# Nanobody design against an Actinomycetes DUF2185 protein

The binder covers a surface where strands bearing tryptophan, aliphatic and acidic side chains meet a polar loop and the C-terminal tail. The target is a DUF2185 domain-containing protein from an Actinomycetes bacterium, possibly a single domain of it. All structures and binding effects here are computed, not measured.

Target: MSFNDPEHTMAFTTRRVTEQNYPVLVVSHDAEDGAWQFLCGTTNDPKEGVTEALGSMLERHPEIEELADLPLGWIAWREDETSAWIREPRPG

Starting nanobody: QVQLVESGGGLVQAEGSLRLSCLVSGDISSAIMMGWYRQAPGKQREFVARITSAGRIDYADSVRGRFTISKDNSKKTLYLQMGSLQPEDTAVYYCRLRKYYSYWGQGTQVTVSS

Here is the predicted structure of the unmutated complex.
């Protein structure tokens, strides 16, 4: 696994990503606490928020491995699952 | 909690110009990007132009050199200056603001007559 975090590290995601196989379109590596977020970008409903082990996320969505080197305080996003990732410092 | 309102659309002759505006209510400081998309009848919504939080500007190939995106953070307004308009630019134009989730305006119609 190319992430520095252990496989059992819990990441924030949505039920759409984990239960409905929605593609991951937004990834954040938060400087505040080191947490990872892997989001579909299709909901802002807090009830859709869940946590999932990083290893499980990688199995389901292996394309996120490309972002293992995303620095703290950065975000990556893409238009759809066939688009390249755009990486920038997290705004705000 | 974020609302976007487009304006500036209308009917214009081919080779003409229009400027679209998108007024944002709410906080724009955390936006990952703001952009313009368009949808012609019977077609899927397509990317036109965007400006990211770091200032990167991207254009669809079909509009590069003819359209210019800009923003004024103090007025919370995104602009699209459209020049050398052609009939194939006819569409409803949508403003988009992306945080972790995207907010869309209701759209403004642009019609280019030959």
């Amino acid at each position: 696994m190319s992430f520095n975090d252990p496989e059992h590290t819990m990441a924030f995601t949505t039920r759409r990503v984990t239960e409905q196989n929605y593609p991951v379109l937004v990834v954040s590596h938060d400087a505040e606490d080191g947490a990872w977020q892997f989001l579909c970008g299709t909901t802002n409903d807090p009830k859709e928020g869940v946590t999932e082990a990083l290893g499980s996320m990688l199995e389901r969505h292996p394309e996120i491995e490309e972002l293992a080197d995303l620095p703290l305080g950065w975000i990556a996003w893409r238009e759809d699952e066939t688009s390249a990732w755009i990486r920038e410092p997290r705004p705000g | 909690q974020v609302q976007l309102v487009e304006s500036g659309g209308g009917l214009v002759q081919a080779e003409g110009s229009l400027r679209l505006s998108c007024l944002v209510s709410g906080d724009i400081s955390s936006a990952i990007m703001m952009g313009w998309y368009r949808q012609a009848p019977g077609k899927q919504r397509e990317f036109v132009a965007r400006i990211t939080s770091a200032g990167r500007i991207d254009y669809a190939d079909s509009v590069r050199g003819r359209f210019t995106i800009s923003k004024d953070n103090s007025k919370k307004t995104l602009y699209l200056q459209m020049g050398s308009l052609q009939p194939e630019d006819t569409a409803v134009y949508y403003c988009r603001l992306r945080k972790y989730y995207s907010y869309w305006g209701q759209g403004t119609q642009v019609t280019v007559s030959s």

Numbering is sequential along each chain, not an antibody scheme. All changes are in the binder. Each design is built on and compared with the current lead, initially the starting nanobody, and only improvements carry forward.

## Ser30→Phe, Met33→Tyr, Arg98→Leu

This trio yields a binder predicted to grip the target far less firmly than the starting nanobody. No reliable pose emerges. Originally, CDR1's Ser30 grazes the target's tail, while Met33 and CDR3's Arg98 lie against target Trp77. Leucine cannot reproduce the arginine's hydrogen bond to the target Arg78 backbone, a possible cost.

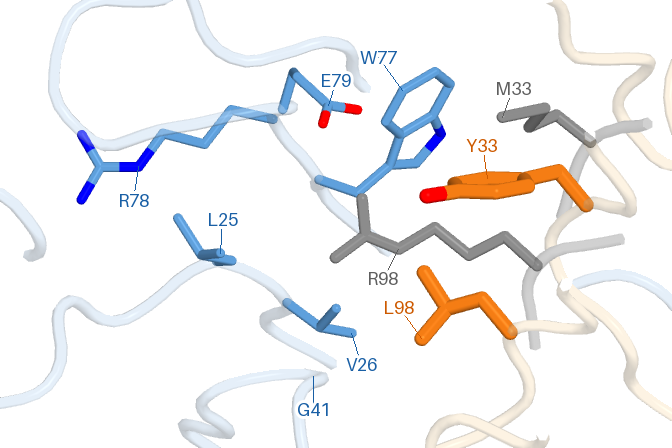
Arg98→Leu and Met33→Tyr near Trp77, Arg78 and Glu79, with old side chains gray, new ones orange and target residues blue. In every panel, a dashed line is a polar contact in that particular model; only those that persist from model to model count as bonds in the text.

## Ser30→Phe, Met33→Tyr, Ala54→Val

This form is predicted to grip more tightly and becomes the current lead. Phe30 rests on target Gly92, which serine only brushed. Tyr33 keeps methionine's contact with target Trp77, and its hydroxyl adds a hydrogen bond to Glu79. CDR2's Val54, like alanine, touches target Glu88. Binder Arg56 gains contact with target Ile86, while binder Ile32 leaves Pro91. The shared CDR1 changes are evidently tolerable, casting suspicion on Arg98→Leu in the previous combination.

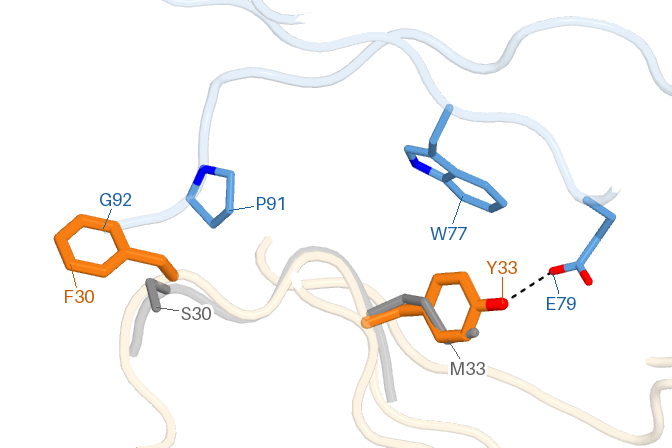
Met33→Tyr and Ser30→Phe with target Trp77, Glu79, Pro91 and Gly92.

## Ser29→Thr, Arg98→Leu, Tyr100→Gly

Put simply, these changes make the modelled binder stick far less tightly, with no dependable pose. In the current lead, CDR1's Ser29 skims target Gly92. In CDR3, Arg98 bonds to the target's backbone and Glu79, while Tyr100 lies on target Val26 and Leu39 and hydrogen-bonds to Ser28. Both large side chains go, apparently without compensation.

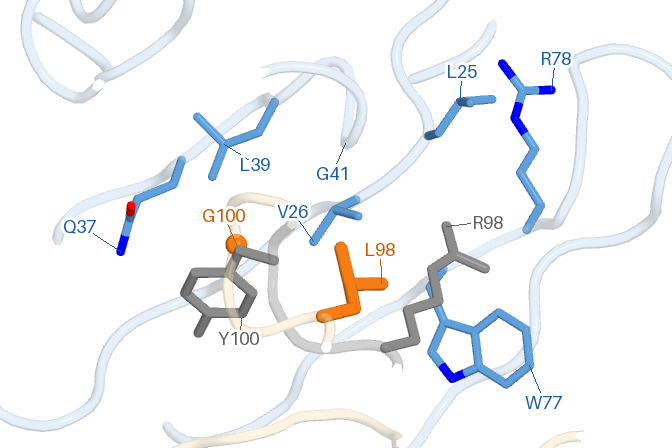
Tyr100→Gly and Arg98→Leu with target Val26, Leu39 and Trp77.

## Ile28→Thr, Lys99→Asp, Tyr100→Gly

The resulting binder is expected to grip less firmly than the current lead. Positions 28 (CDR1) and 99 (CDR3) make no lasting contact before or after. Gly100 trades tyrosine's packing for a main-chain hydrogen bond with target Gly41, and binder Ser29 forms one with Gly92. These may not offset the ring's removal and the loosening of binder Arg98 from target Trp77 and Tyr101 from Thr42 and Asn44.

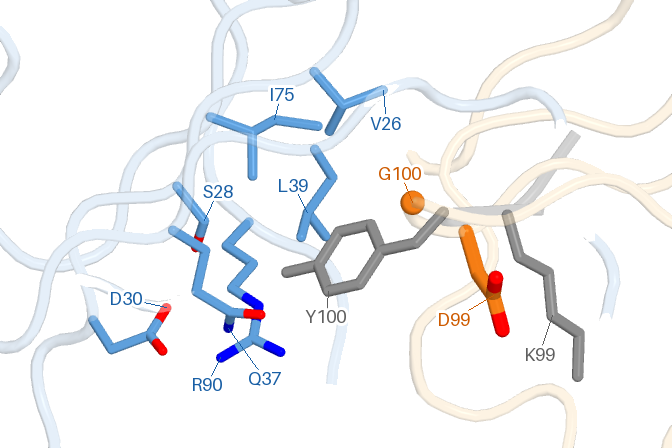
Tyr100→Gly and Lys99→Asp with target Val26, Ser28 and Leu39.

## Phe30→Ile, Val54→Gln, Tyr101→Arg

This form is predicted to grip far less tightly, and its placement is uncertain. Phe30 and Val54 had touched target Gly92 and Glu88, and CDR3's Tyr101 the target's Thr42–Asn44 loop. A flexible, charged arginine may replace that flat ring poorly.

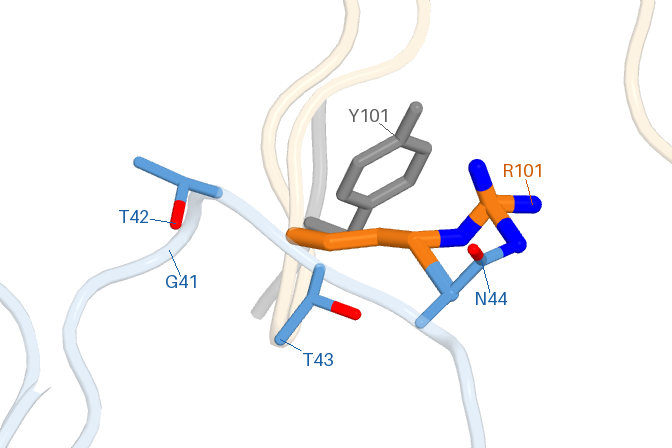
Tyr101→Arg beside target Thr42, Thr43 and Asn44.

## Phe30→Trp, Tyr33→Leu, Arg96→Phe

These changes make the binder stick far less tightly in the prediction, which settles on no pose. Tryptophan enlarges the ring at target Gly92. Neither leucine nor phenylalanine can supply the polar bonds that Tyr33 and CDR3's Arg96 make with target Glu79, perhaps leaving that acid poorly paired.

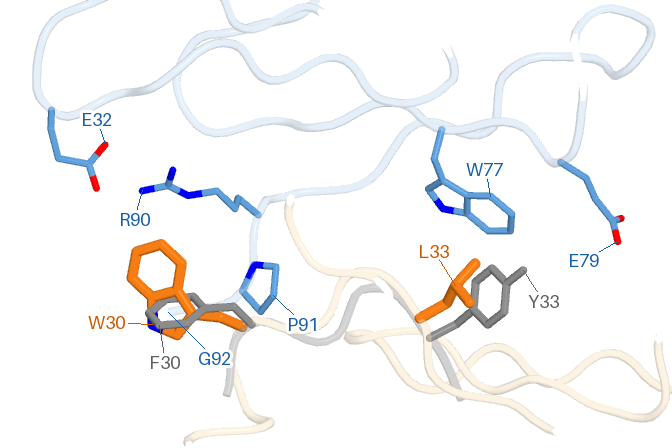
Phe30→Trp and Tyr33→Leu with target Trp77, Glu79 and Gly92.

## Arg50→Val, Asp58→Trp, Arg96→His

This set yields a binder predicted to grip less firmly. Arg50 (CDR2) and Arg96 had formed salt bridges with target Glu79, and their replacements hold no persistent contact. The binder docks differently: CDR2's Trp58 meets target Asp30 and Glu32, whereas aspartate had grazed Trp77 and Ile86. Losing positive charge plausibly releases the original pose.

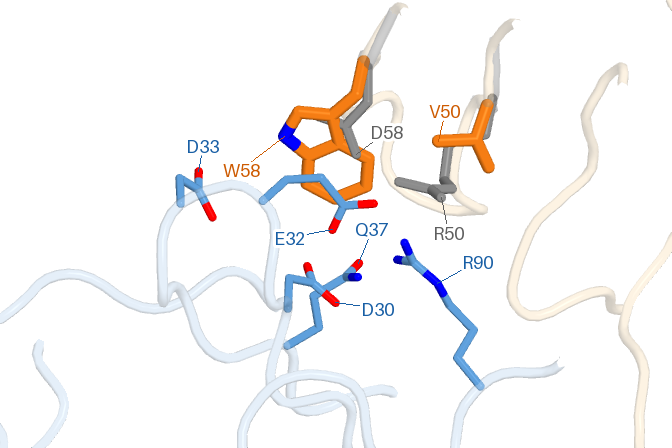
Asp58→Trp and Arg50→Val near target Asp30 and Glu32, with the old binder laid onto the new pose.

## Ser29→Glu, Ser53→His, Tyr100→Leu

This form is expected to grip far less tightly and has no trustworthy pose. Ser29 and CDR2's Ser53 lie at the fringe of the target's tail, where larger residues may fit badly. Leucine stays hydrophobic but cannot make Tyr100's hydrogen bond to target Ser28.

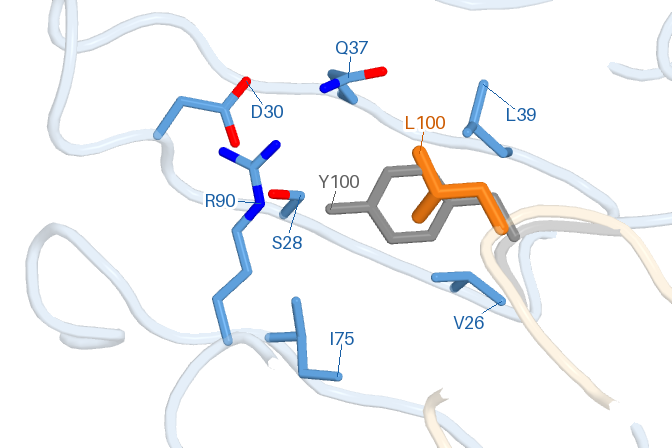
Tyr100→Leu with target Val26, Ser28 and Leu39.

## Arg98→Leu, Lys99→Asp, Tyr100→Gly

Put simply, these changes make the modelled binder stick far more tightly, and it becomes the current lead. Leu98 gives up arginine's polar bonds to nestle against target Val26 and Gly41, beside the hydrophobic patch Tyr100 had covered. Gly100 pairs main chains with target Gly41, and binder Ser29 does so with Gly92. Binder Arg96 switches from target Glu79 to the Gly41 backbone, Ser102 takes over from Tyr101 at target Thr42, and Tyr33 loses its bond to Glu79.

Asp99 makes no steady contact, so any contribution is probably indirect. Glycine may let CDR3 approach closely while leucine supplies the packing. Gly100 with only Leu98 or only Asp99 fared worse earlier, suggesting cooperation, although each of those designs also carried a CDR1 change.

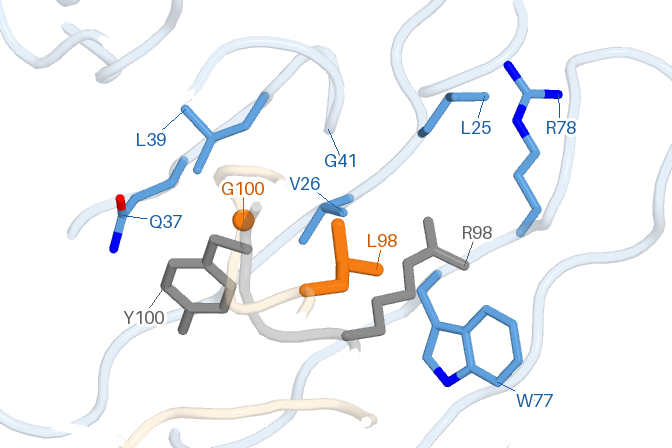
Tyr100→Gly and Arg98→Leu with target Val26, Leu39, Gly41 and Trp77.

## Ile32→Tyr, Tyr33→Glu, Leu98→Phe

This trio yields a binder predicted to grip far less firmly than the current lead. The pose shifts: CDR1's position 32 moves from target Ile75 and Trp77 to Val26, Leu39 and Gly41, while Phe98 reaches Ile75 and Trp77. Glu33 leaves target Trp77 for a salt bridge with Arg90. The new rings may be too bulky for the original fit.

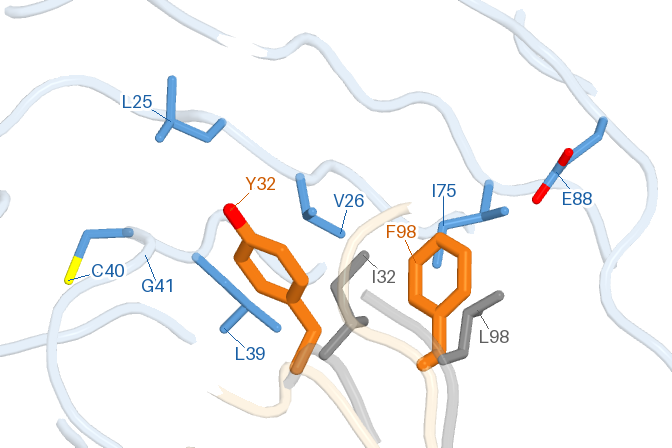
Ile32→Tyr and Leu98→Phe near target Val26, Leu39 and Ile75, with the old binder laid onto the new pose.

## Thr52→Lys, Ser102→Asn, Tyr103→Ile

This form is predicted to grip far less tightly, with no convincing placement. CDR2's Thr52 had hydrogen-bonded to target Glu88, and lysine may be too long despite its complementary charge. In CDR3, Ser102 had paired main chains with target Thr43 and Tyr103 had rested on Asn44, an arrangement that branched replacements could disturb.

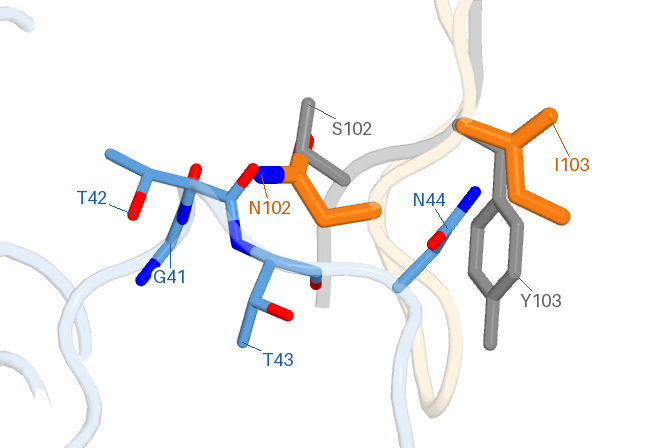
Ser102→Asn and Tyr103→Ile near target Thr42–Asn44, with the variant laid onto the earlier pose.

## Phe30→Gly, Arg56→Lys, Tyr101→Phe

These changes are expected to make the binder stick far less tightly. Gly30 merely brushes target Pro91 in place of the ring's contact with Gly92. CDR2's Lys56 lets go of target Ile86, and binder Thr52 and Val54 lose Glu88. Phe101 still lies on target Thr43 and Asn44, so the damage probably arises in CDR1 or CDR2.

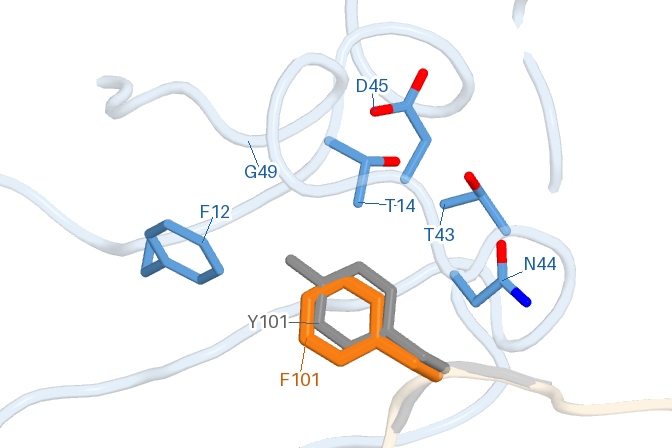
Tyr101→Phe beside target Thr43 and Asn44.

## Tyr33→Gly, Thr52→Tyr, Ser53→Tyr

The resulting binder is predicted to grip far less firmly. Gly33 loses target Trp77 and the binder reorients. Tyr52 leaves target Glu88 for Gln37 and Arg90, and Tyr53 leaves Pro91 for Asn44. Stripping a central ring while crowding CDR2 probably spoils the fit.

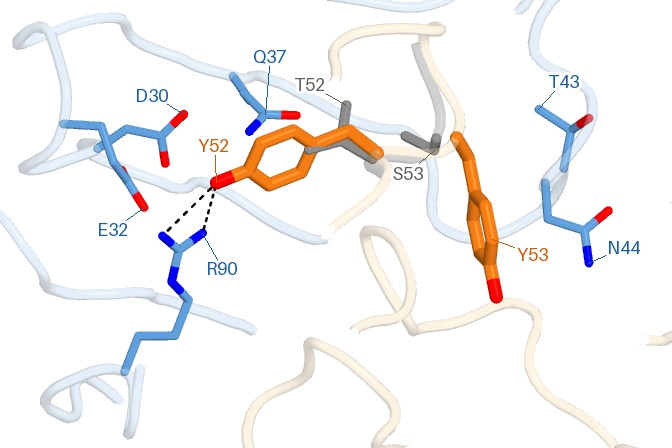
Thr52→Tyr and Ser53→Tyr near target Gln37, Asn44 and Arg90, with the old binder laid onto the new pose.

## Ile32→Leu, Val54→Ser, Gly100→Phe

This form is predicted to grip far less tightly and finds no reliable pose. Leucine reshapes the contact with target Ile75 and Trp77, and serine offers Glu88 less packing surface. A ring at 100, tolerated earlier, may obstruct the close approach to target Gly41 that CDR3 now makes.

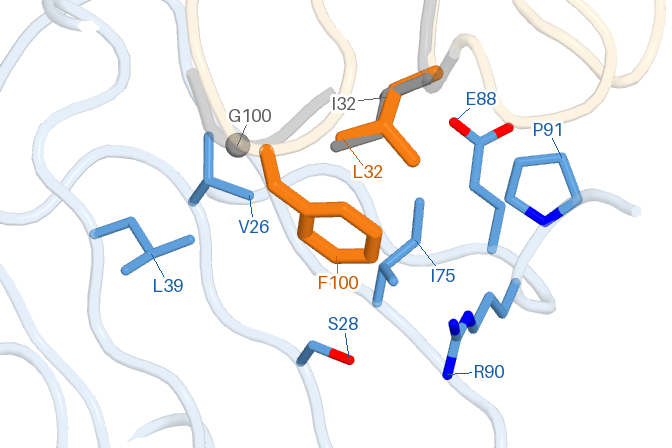
Gly100→Phe and Ile32→Leu with target Val26, Leu39 and Ile75.

## Phe30→Leu, Tyr101→Leu, Ser102→Tyr

These changes make the modelled binder stick far less tightly, leaving its pose unresolved. Leucines replace the flat rings on target Gly92 and on Thr43 and Asn44. Tyrosine may also crowd the spot where Ser102 pairs with the target Thr43 backbone.

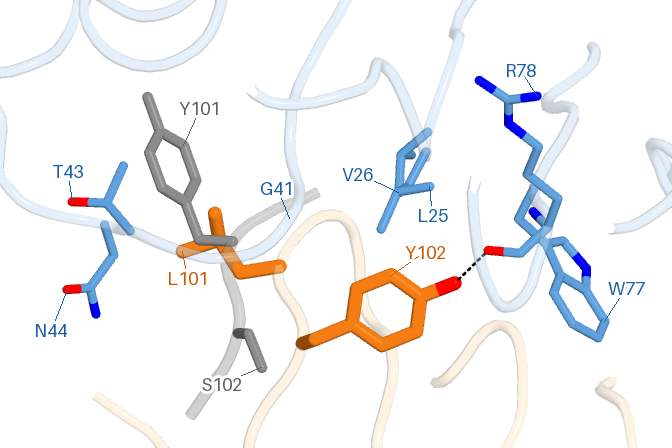
Ser102→Tyr and Tyr101→Leu with target Gly41, Thr43 and Asn44.

## Ser29→Arg, Tyr33→Phe, Arg50→Glu

This set yields a binder expected to grip far less firmly, with no dependable pose. Phenylalanine retains a ring for target Trp77, and arginine adds bulk where Ser29 meets Gly92. The likeliest problem is Glu50, which replaces a salt bridge to target Glu79 with like charges.

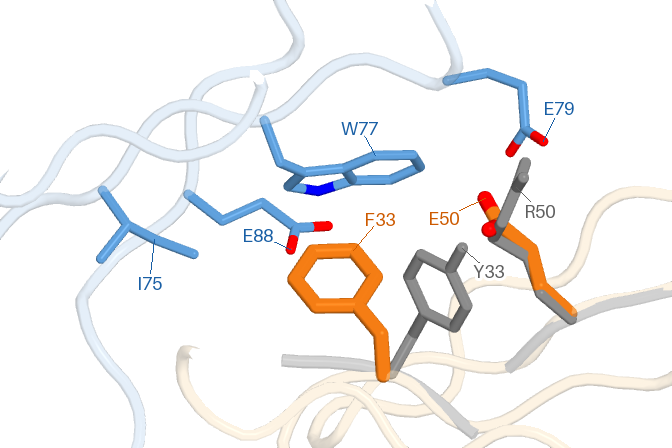
Tyr33→Phe and Arg50→Glu near target Trp77 and Glu79, with the variant laid onto the earlier pose.

## Ile32→Met, Tyr33→Met, Thr52→Lys

This form is predicted to grip far less tightly, and its docking is uncertain. Flexible methionines replace the stiffer side chains on target Ile75 and Trp77, although Met33 served in the starting nanobody. Lysine again displaces the short hydroxyl partner of target Glu88, making it a recurring suspect.

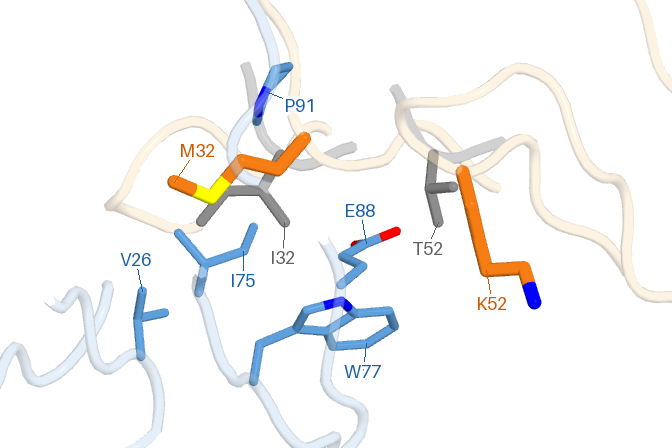
Ile32→Met and Thr52→Lys with target Ile75, Trp77 and Glu88.

## Ser29→Asn, Leu98→Pro, Ser102→Gly

Put simply, these changes make the binder stick far less tightly in the prediction, with no credible pose. Ser29 and Ser102 had bonded through their main chains to target Gly92 and Thr43, and Leu98 had covered Val26 and Gly41. Proline and glycine could distort CDR3 while removing packing surface.

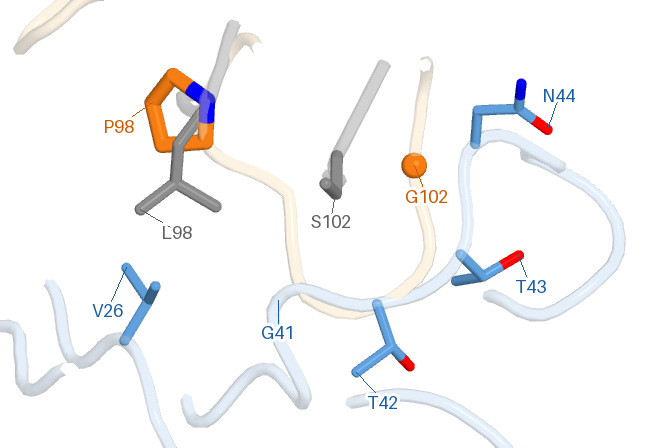
Ser102→Gly and Leu98→Pro near target Val26 and Gly41–Asn44, with the variant laid onto the earlier pose.

## Ser30→Phe, Met33→Tyr, Ala54→Val, Arg98→Leu, Lys99→Asp, Tyr100→Gly

The best design overall carries these changes. It is predicted to bind far more tightly than the starting nanobody, with moderate confidence in the modelled interface.

Its sequence: QVQLVESGGGLVQAEGSLRLSCLVSGDISFAIYMGWYRQAPGKQREFVARITSVGRIDYADSVRGRFTISKDNSKKTLYLQMGSLQPEDTAVYYCRLLDGYSYWGQGTQVTVSS

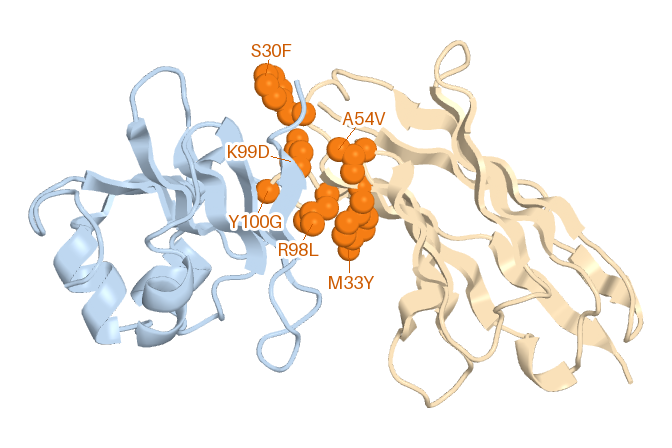
The whole complex, with the target pale blue, the binder pale orange and side chains that differ from the start as orange spheres.

## What the target wants

Because changes came in groups, individual preferences are inferences. The predictions favor hydrophobic cover for target Ile75 and Trp77, from binder Ile32 and Tyr33, and polar partners for target Glu79, from Arg50 and framework Tyr37. Target Glu88 suits compact Thr52 and Val54, with Arg56 reaching Ile86. The target's tail takes a ring at binder position 30 and small serines at 29 and 53.

In CDR3, the predictions favor Leu98, Asp99 and Gly100 together, giving aliphatic packing on target Val26 and main-chain bonding to Gly41, which Arg96 also binds. Aromatic residues at 101 and 103 flank a small Ser102 along the target's Thr42–Asn44 loop.

They disfavor designs that remove the positive charge at 50, enlarge 52, strip the rings at 30 or 33, or crowd or kink this close-fitting CDR3.